Client: A lysine stands out at this site, the only helical residue among strands and loops. The target is an immunoglobulin V-set domain-containing protein from Testudinoidea, and the binder is a helical minibinder of 85 residues.

Target: MAQSQPQEWGLAMGRAMELSGILGGSVTFPLEIPAAEQFEIAAWTVNTNSLVTVTPGKPPNVVLIDKKNYHGRLRILDESYSLQITHLRMEDTGQYRADVNTDKGSVTKRFTLRVYSKSALTQQGALLYPMSPFCTSL

Starting binder: SNSSSKKQLREILRDLVKFIQNAPDEDYEELYEPLDSFIKHYMSKKIISVEELEKLKEILKKDYPDNPEAQKIIKKLEALIKANQ

Predicted complex (target, then binder):
Amino acid sequence: MAQSQPQEWGLAMGRAMELSGILGGSVTFPLEIPAAEQFEIAAWTVNTNSLVTVTPGKPPNVVLIDKKNYHGRLRILDESYSLQITHLRMEDTGQYRADVNTDKGSVTKRFTLRVYSKSALTQQGALLYPMSPFCTSL
Amino acid sequence: SNSSSKKQLREILRDLVKFIQNAPDEDYEELYEPLDSFIKHYMSKKIISVEELEKLKEILKKDYPDNPEAQKIIKKLEALIKANQ
Repeated sequence: MAQSQPQEWGLAMGRAMELSGILGGSVTFPLEIPAAEQFEIAAWTVNTNSLVTVTPGKPPNVVLIDKKNYHGRLRILDESYSLQITHLRMEDTGQYRADVNTDKGSVTKRFTLRVYSKSALTQQGALLYPMSPFCTSL
Repeated sequence: SNSSSKKQLREILRDLVKFIQNAPDEDYEELYEPLDSFIKHYMSKKIISVEELEKLKEILKKDYPDNPEAQKIIKKLEALIKANQ
């Protein structure tokens, strides 16, 4: 099995891409649609609930299903159709799934998003960062 | 097989997404459940029932009786319903 294809292997086994974001910041969920495939539709869910539906267009056509929780905070990138969440909230932490159809078939892409508070890290500056035992976090 | 029907469903779904995207926010909610049902059906590759197609058609006729873009979608739904009877 080729080590140069970990994303393809992970998708076949249902692996989730791990994503991190900072409260108030932004995060992008990359779809990585192969250039040889014609994008047809992406249906996004968060924790089993419908989130947003995307169809081809310039700009992309977008229907936000979960307006209550995400109004004004979702973008679809023009060239990749990747999902971006802006103005991140702690409750955005969760399991995201894209069911993607192209002319070549369907694929499910999974993401785990964790949102961290910048203020909590600063307030708890004595707590160790996971990255360094000697680093004083601010 | 369902190759022709799937192509027709894809076209209806594209038109519906564009229509809902341009609709006033209050109308948006009335179409959420039918759109979500269409999306789930399309993604699961299950045959969409005539009943589901009729439900969407009746919502469009009721809520958008004089809207030209809704009428285009209604015509495509009617054609698909006829093809699947």

Consultant: The binder lays its first two helices across those strands. Every structure and outcome here is computed by a predictive model, and no binding has been measured.

Client: Take R14K, in helix 1. The binder's Arg14 rests against target Thr55.

Consultant: Predicted binding is unchanged, so the starting design remains the baseline. Lys14 only grazes Thr55, and binder Tyr32 loses a hydrogen bond to the target's Leu64 backbone. Keeping the positive charge may soften the change.

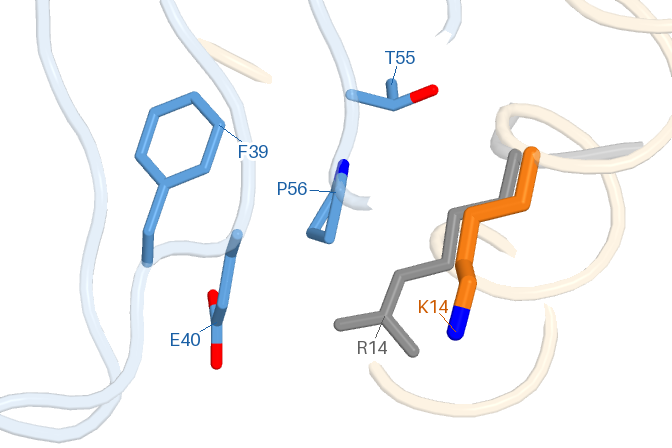
R14K beside target Phe39, Glu40, Thr55 and Pro56, with the old side chain gray, the new one orange and target residues blue. The close-ups each come from a single predicted structure, whose polar contacts are dashed; the description keeps to bonds found in a majority of the models.

Client: What about M43F, in helix 2? Met43 lies against target Asp99, Val100 and Asn101.

Consultant: That variant comes out far ahead in the prediction and becomes the baseline. Phe43 keeps those partners and adds target Ile41, Ala43 and Ser106, while binder Tyr42 gains a hydrogen bond to Asn101. The flat, rigid ring probably covers these strands better than flexible methionine.

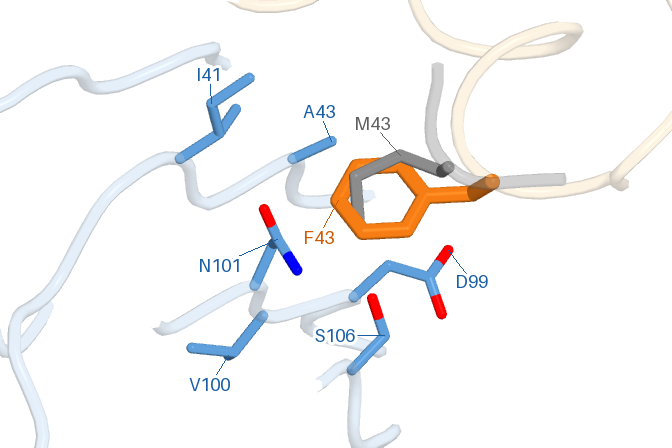
M43F with target Ile41, Ala43, Asp99, Val100, Asn101 and Ser106.

Client: And R14I with F43W? Arg14 now touches target Thr55 and Pro56, and Phe43 covers that strand patch.

Consultant: The modelled interface deteriorates sharply, and both mutations are dropped. Ile14 keeps only Thr55, and Trp43 loses target Ile41, Asn101 and Ser106. Tryptophan may be too bulky, but either mutation could be responsible.

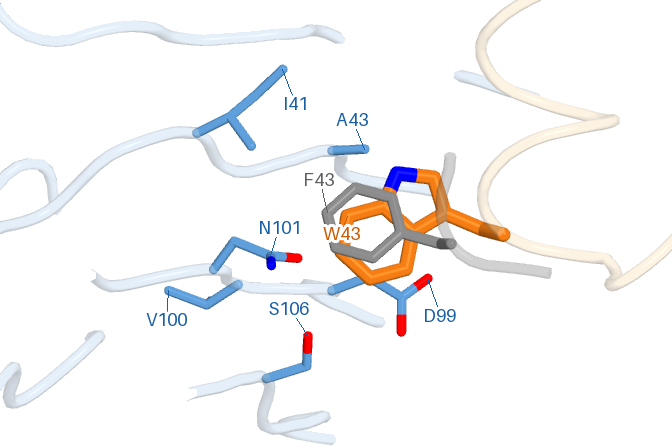
F43W with target Ile41, Ala43, Asp99, Val100, Asn101 and Ser106.

Client: Suppose R14K returns alongside Phe43, replacing the arginine on target Thr55 and Pro56.

Consultant: The predicted effect is positive, making this the baseline. Lys14 gives up Pro56, keeps Thr55 and forms a salt bridge with target Glu40. That charge pair is absent from the earlier R14K variant, so lysine's value apparently depends on its surroundings.

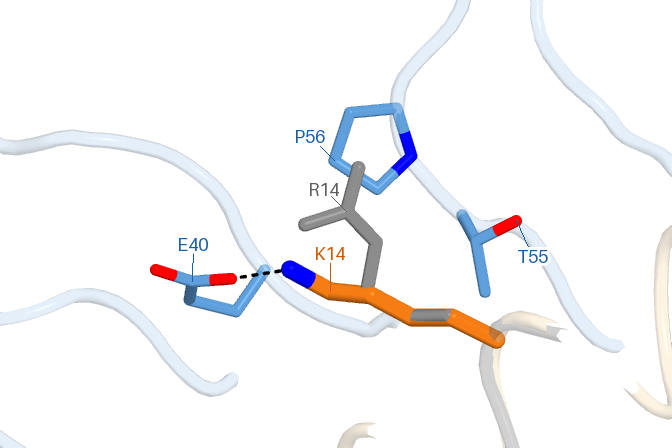
R14K with target Glu40, Thr55 and Pro56.

Client: What does I59V do? Ile59, in helix 3, has no lasting contact with the target.

Consultant: Predicted binding is reduced, so isoleucine stays. Val59 makes no lasting contact either. Elsewhere, binder Phe43 loses target Ser106, though binder Asp25 gains a salt bridge to target Lys67. Altered packing within the binder is possible, but the contacts give no clear explanation.

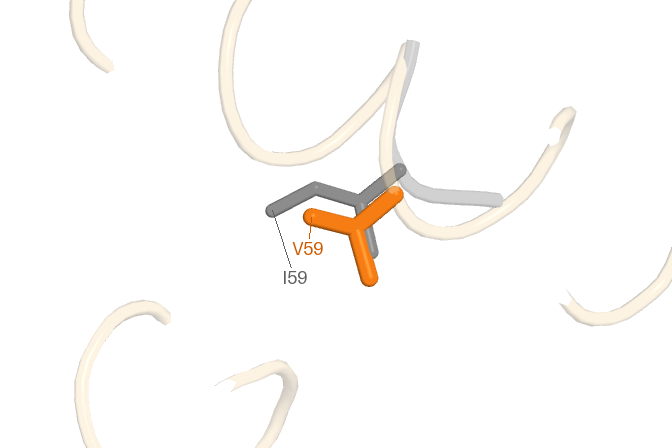
I59V, with no target residue close enough to draw.

Client: How about Y28Q? Tyr28, in helix 2, also lacks a steady partner on the target.

Consultant: This variant is more likely to bind, by the model, and is carried forward. Gln28 hydrogen-bonds to target Lys67, the helical lysine. Its flexible amide probably offers an acceptor where the stiffer tyrosine does not.

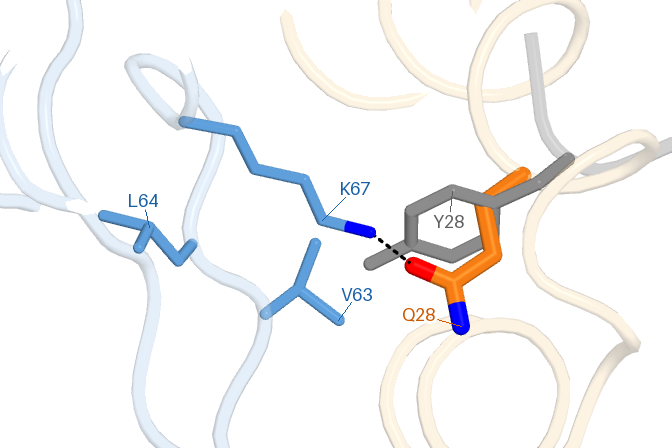
Y28Q with target Val63, Leu64 and Lys67.

Client: And Y32K, a turn along? Tyr32 touches target Val63 and hydrogen-bonds to Lys67 and the Leu64 backbone.

Consultant: It comes out level in the prediction and is not kept. Lys32 instead lies against target Ile65 and bonds to its backbone, apparently an even trade.

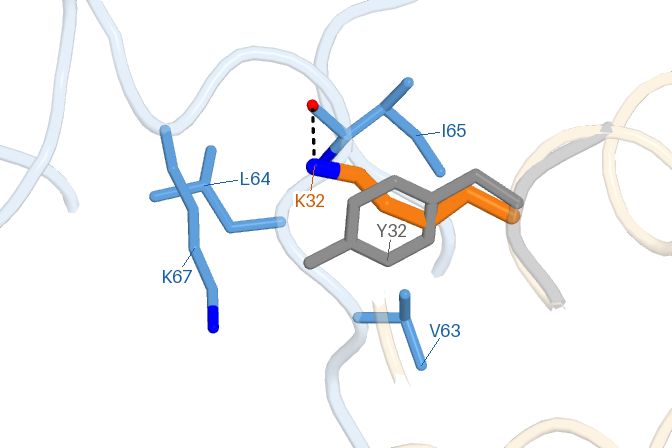
Y32K with target Val63, Leu64, Ile65 and Lys67.

Client: D36E lengthens a helix 2 acid that hydrogen-bonds to target Ser50. What follows?

Consultant: The predicted effect is neutral, and the baseline stands. Glu36 retains the bond and adds packing against target Ser50 and Ile65, while binder Phe43 loses target Ala43. The gains and losses may cancel.

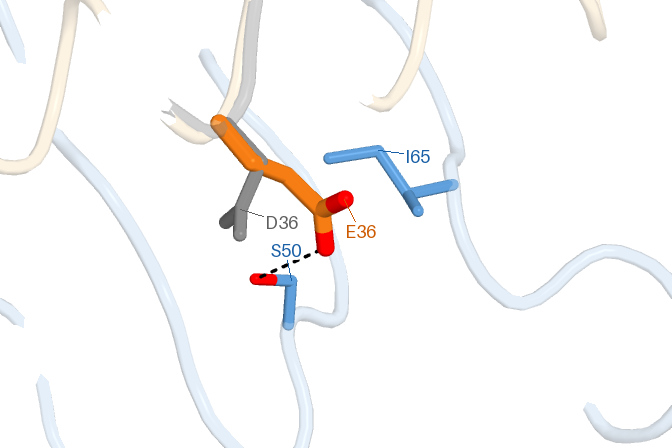
D36E with target Ser50 and Ile65.

Client: What of Y42N? Tyr42, in helix 2, sits against target Ile41 and Asn101, hydrogen-bonding to the latter.

Consultant: Predicted binding is greatly reduced, so tyrosine stays. Asn42 has no stable hold on the target. The binder also loses Lys14's salt bridge and Gln21's hydrogen bond to target Asn61. Asparagine is probably too short to replace a ring that helps seat both helices.

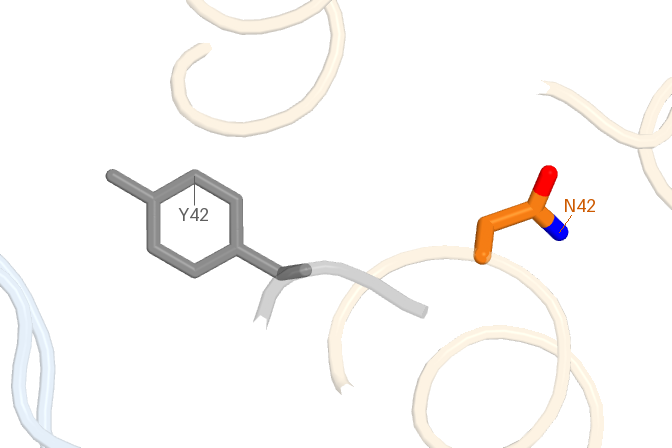
Y42N, with the old binder laid onto the new pose and no target residue near enough to draw.

Client: Consider Y32L with I48P. Tyr32 contacts target Val63, Leu64 and Lys67, while Ile48, in a binder loop, has no regular target partner.

Consultant: The modelled interface improves, and both join the baseline. Leu32 leans on Lys67 without tyrosine's hydrogen bonds, and binder Gln28 now packs there too. Pro48 stays off the target. Leucine may suit lysine's hydrocarbon stem, or proline may stiffen the loop; their contributions cannot be separated.

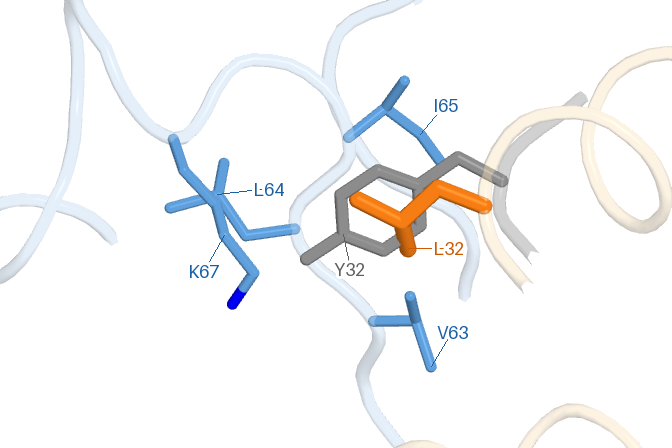
Y32L with target Val63, Leu64, Ile65 and Lys67.

Client: And D36S, removing the charge from the aspartate bonded to target Ser50?

Consultant: By the model, it is about as likely to bind, so Asp36 remains. Ser36 also bonds to Ser50, suggesting that a polar group suffices without a charge.

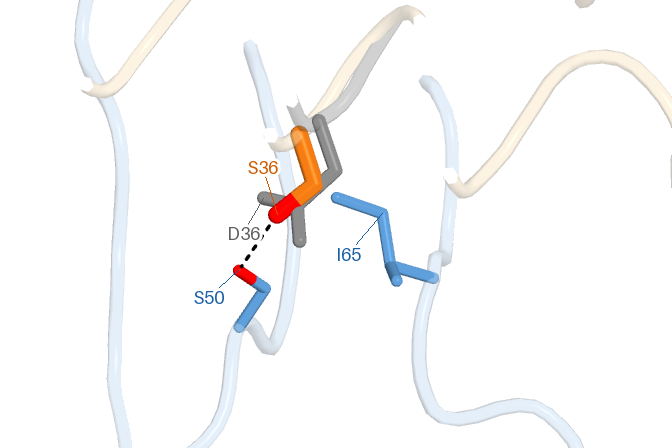
D36S with target Ser50 and Ile65.

Client: What happens with R10I plus F43E? Arg10, in helix 1, touches target Glu40 and Ile41, and Phe43 spans the patch around target Asp99.

Consultant: The pair comes out far behind in the prediction and is discarded. Neither new residue holds a contact, and the binder sits differently. Glu43 could be repelled by Asp99, though losing Arg10 beside an acid may also matter.

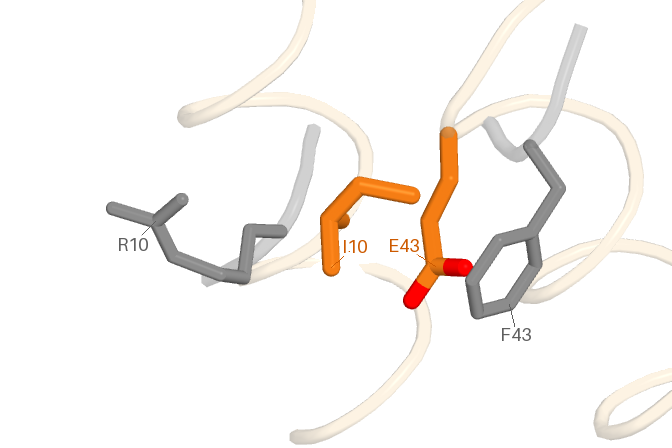
F43E and R10I, with the old binder laid onto the new pose and no target residue near enough to draw.

Client: K40E reverses a charge in helix 2, where Lys40 just brushes target Ser50. Any effect?

Consultant: Predicted binding is unchanged, as is the baseline. The new glutamate has no persistent target contact, so this position probably lies too far out for its charge to count.

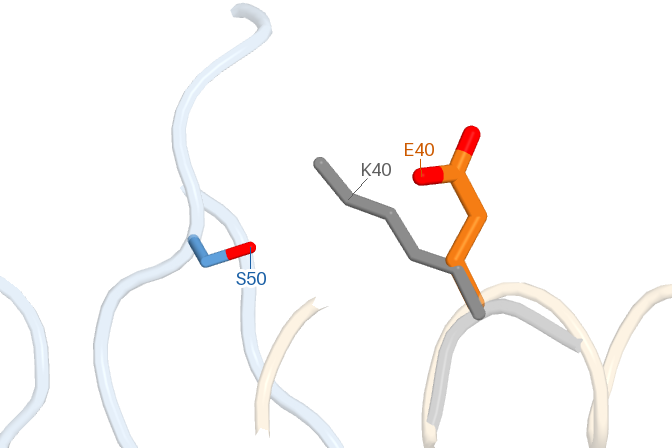
K40E with target Ser50.

Client: How does Q28M with F43M fare? Gln28 bonds to and packs against target Lys67, and Phe43 occupies its strand patch.

Consultant: The predicted effect is negative, and neither is kept. Met28 scarcely reaches Lys67. Met43 contacts target Ile41, Ala42, Asp99 and Asn101, but misses Ala43, Val100 and Ser106. The lost hydrogen bond, the lost ring or both could explain it.

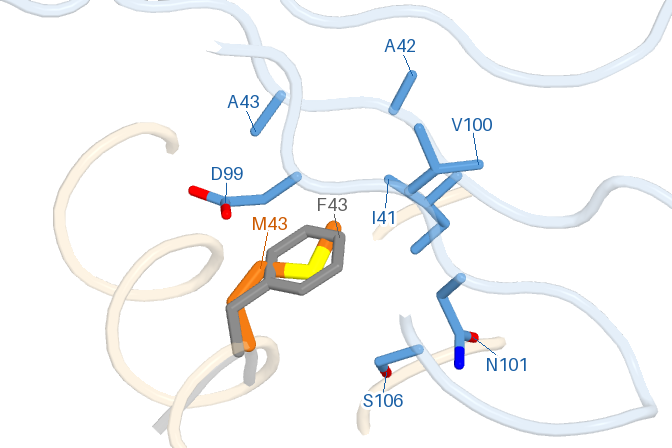
F43M with target Ile41, Ala42, Ala43, Asp99, Val100, Asn101 and Ser106.

Client: And F43M with Q21S instead? Gln21, in helix 1, hydrogen-bonds to target Asn61 and the Val62 backbone.

Consultant: The modelled interface holds roughly steady, and the baseline stays. Ser21 touches both residues without those bonds, and Met43 touches only target Ile41 and Asp99. A new salt bridge from binder Asp25 to target Lys67 may compensate, but the contacts do not fully explain the tie.

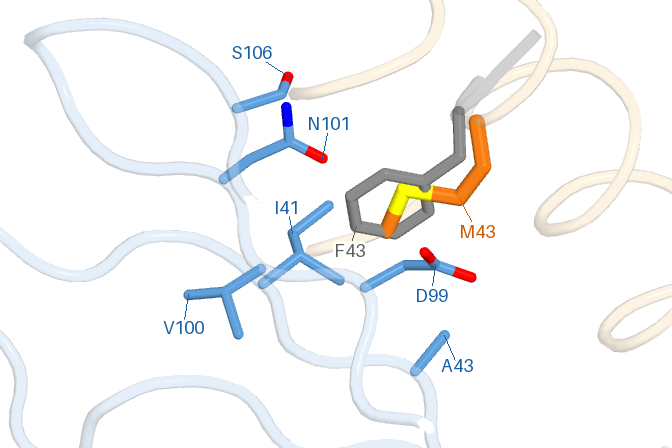
F43M with target Ile41, Ala43, Asp99, Val100, Asn101 and Ser106.

Client: What about K14H? Lys14 pairs with target Glu40 and touches Thr55.

Consultant: It comes out even in the prediction, so lysine is retained. His14 bonds to the Glu40 backbone and rests on target Thr55 and Pro56, plausibly making up for the salt bridge.

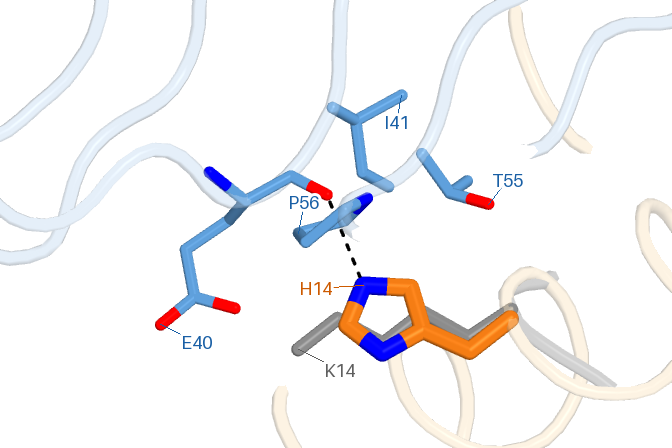
K14H with target Glu40, Ile41, Thr55 and Pro56.

Client: And F43T alone, replacing the ring that stretches from target Ile41 to Ser106?

Consultant: Predicted binding is essentially unchanged, and Phe43 stays. Thr43 packs only against target Asp99, but gains a backbone hydrogen bond with target Arg97, while binder Leu35 picks up target Ile65. These contacts may offset the ring, which appears to be replaceable in this setting.

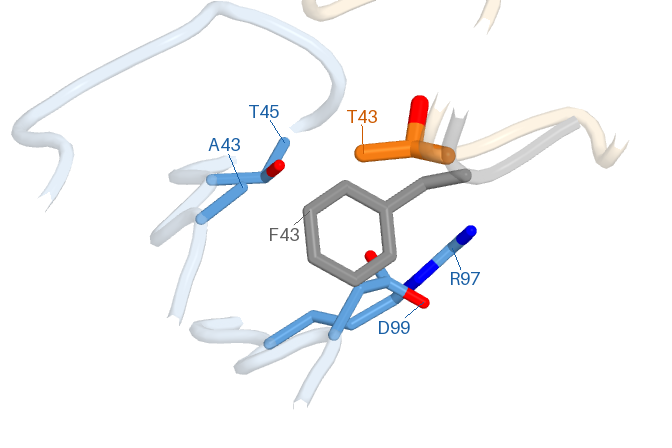
F43T with target Ala43, Thr45, Arg97 and Asp99, the old binder laid onto the new pose.

Client: What does I39L change? Ile39, in helix 2, rests on target Thr53.

Consultant: The predicted effect is neutral, and it is not adopted. Leu39 also meets Thr53, so either hydrophobic shape seems to fit.

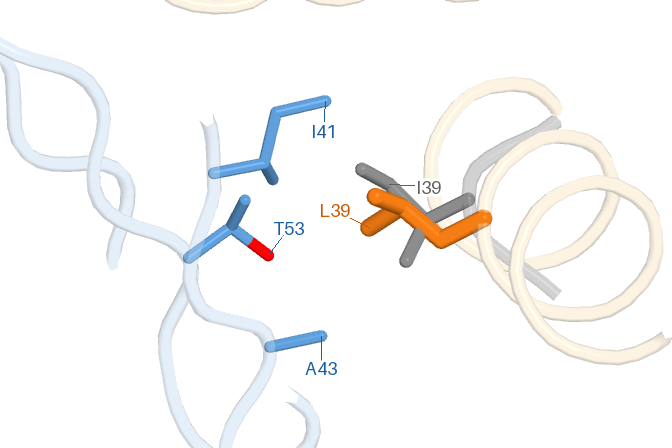
I39L with target Ile41, Ala43 and Thr53.

Client: Which design is best overall?

Consultant: The one carrying R14K, Y28Q, Y32L, M43F and I48P. It comes out far ahead of the start in the prediction, with a confidently modelled interface.

Final binder: SNSSSKKQLREILKDLVKFIQNAPDEDQEELLEPLDSFIKHYFSKKIPSVEELEKLKEILKKDYPDNPEAQKIIKKLEALIKANQ

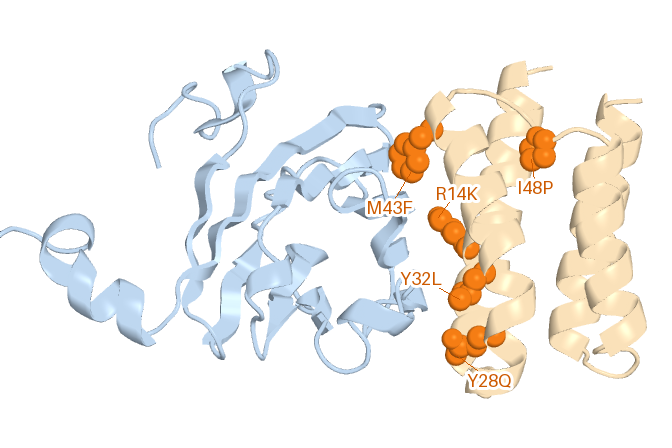
The whole final complex, with the target pale blue, the binder pale orange and side chains that differ from the start as orange spheres.

Client: So what does this target want from a binder?

Consultant: The predictions favor aromatic rings at binder positions 42 and 43, over the strands around target Ile41 and Asn101. Tyr42 has the clearest support, while Phe43's advantage depends on context and threonine can match it. They also favor glutamine at 28 to bond with target Lys67, lysine or histidine at 14 beside target Glu40, and Leu32 together with Pro48.

The binder's Leu13, Val17, Ile20 and Leu35 supply hydrophobic packing around target Ile41 and Val63, though no variant tests them. Position 36 accepts several hydrogen-bonding side chains, 39 takes isoleucine or leucine, and 40 tolerates either charge.

By the model, avoid shrinking Tyr42 to asparagine or Ile59 to valine. Be wary too of tryptophan or glutamate at 43 and methionine at 28, although each is seen only alongside another mutation.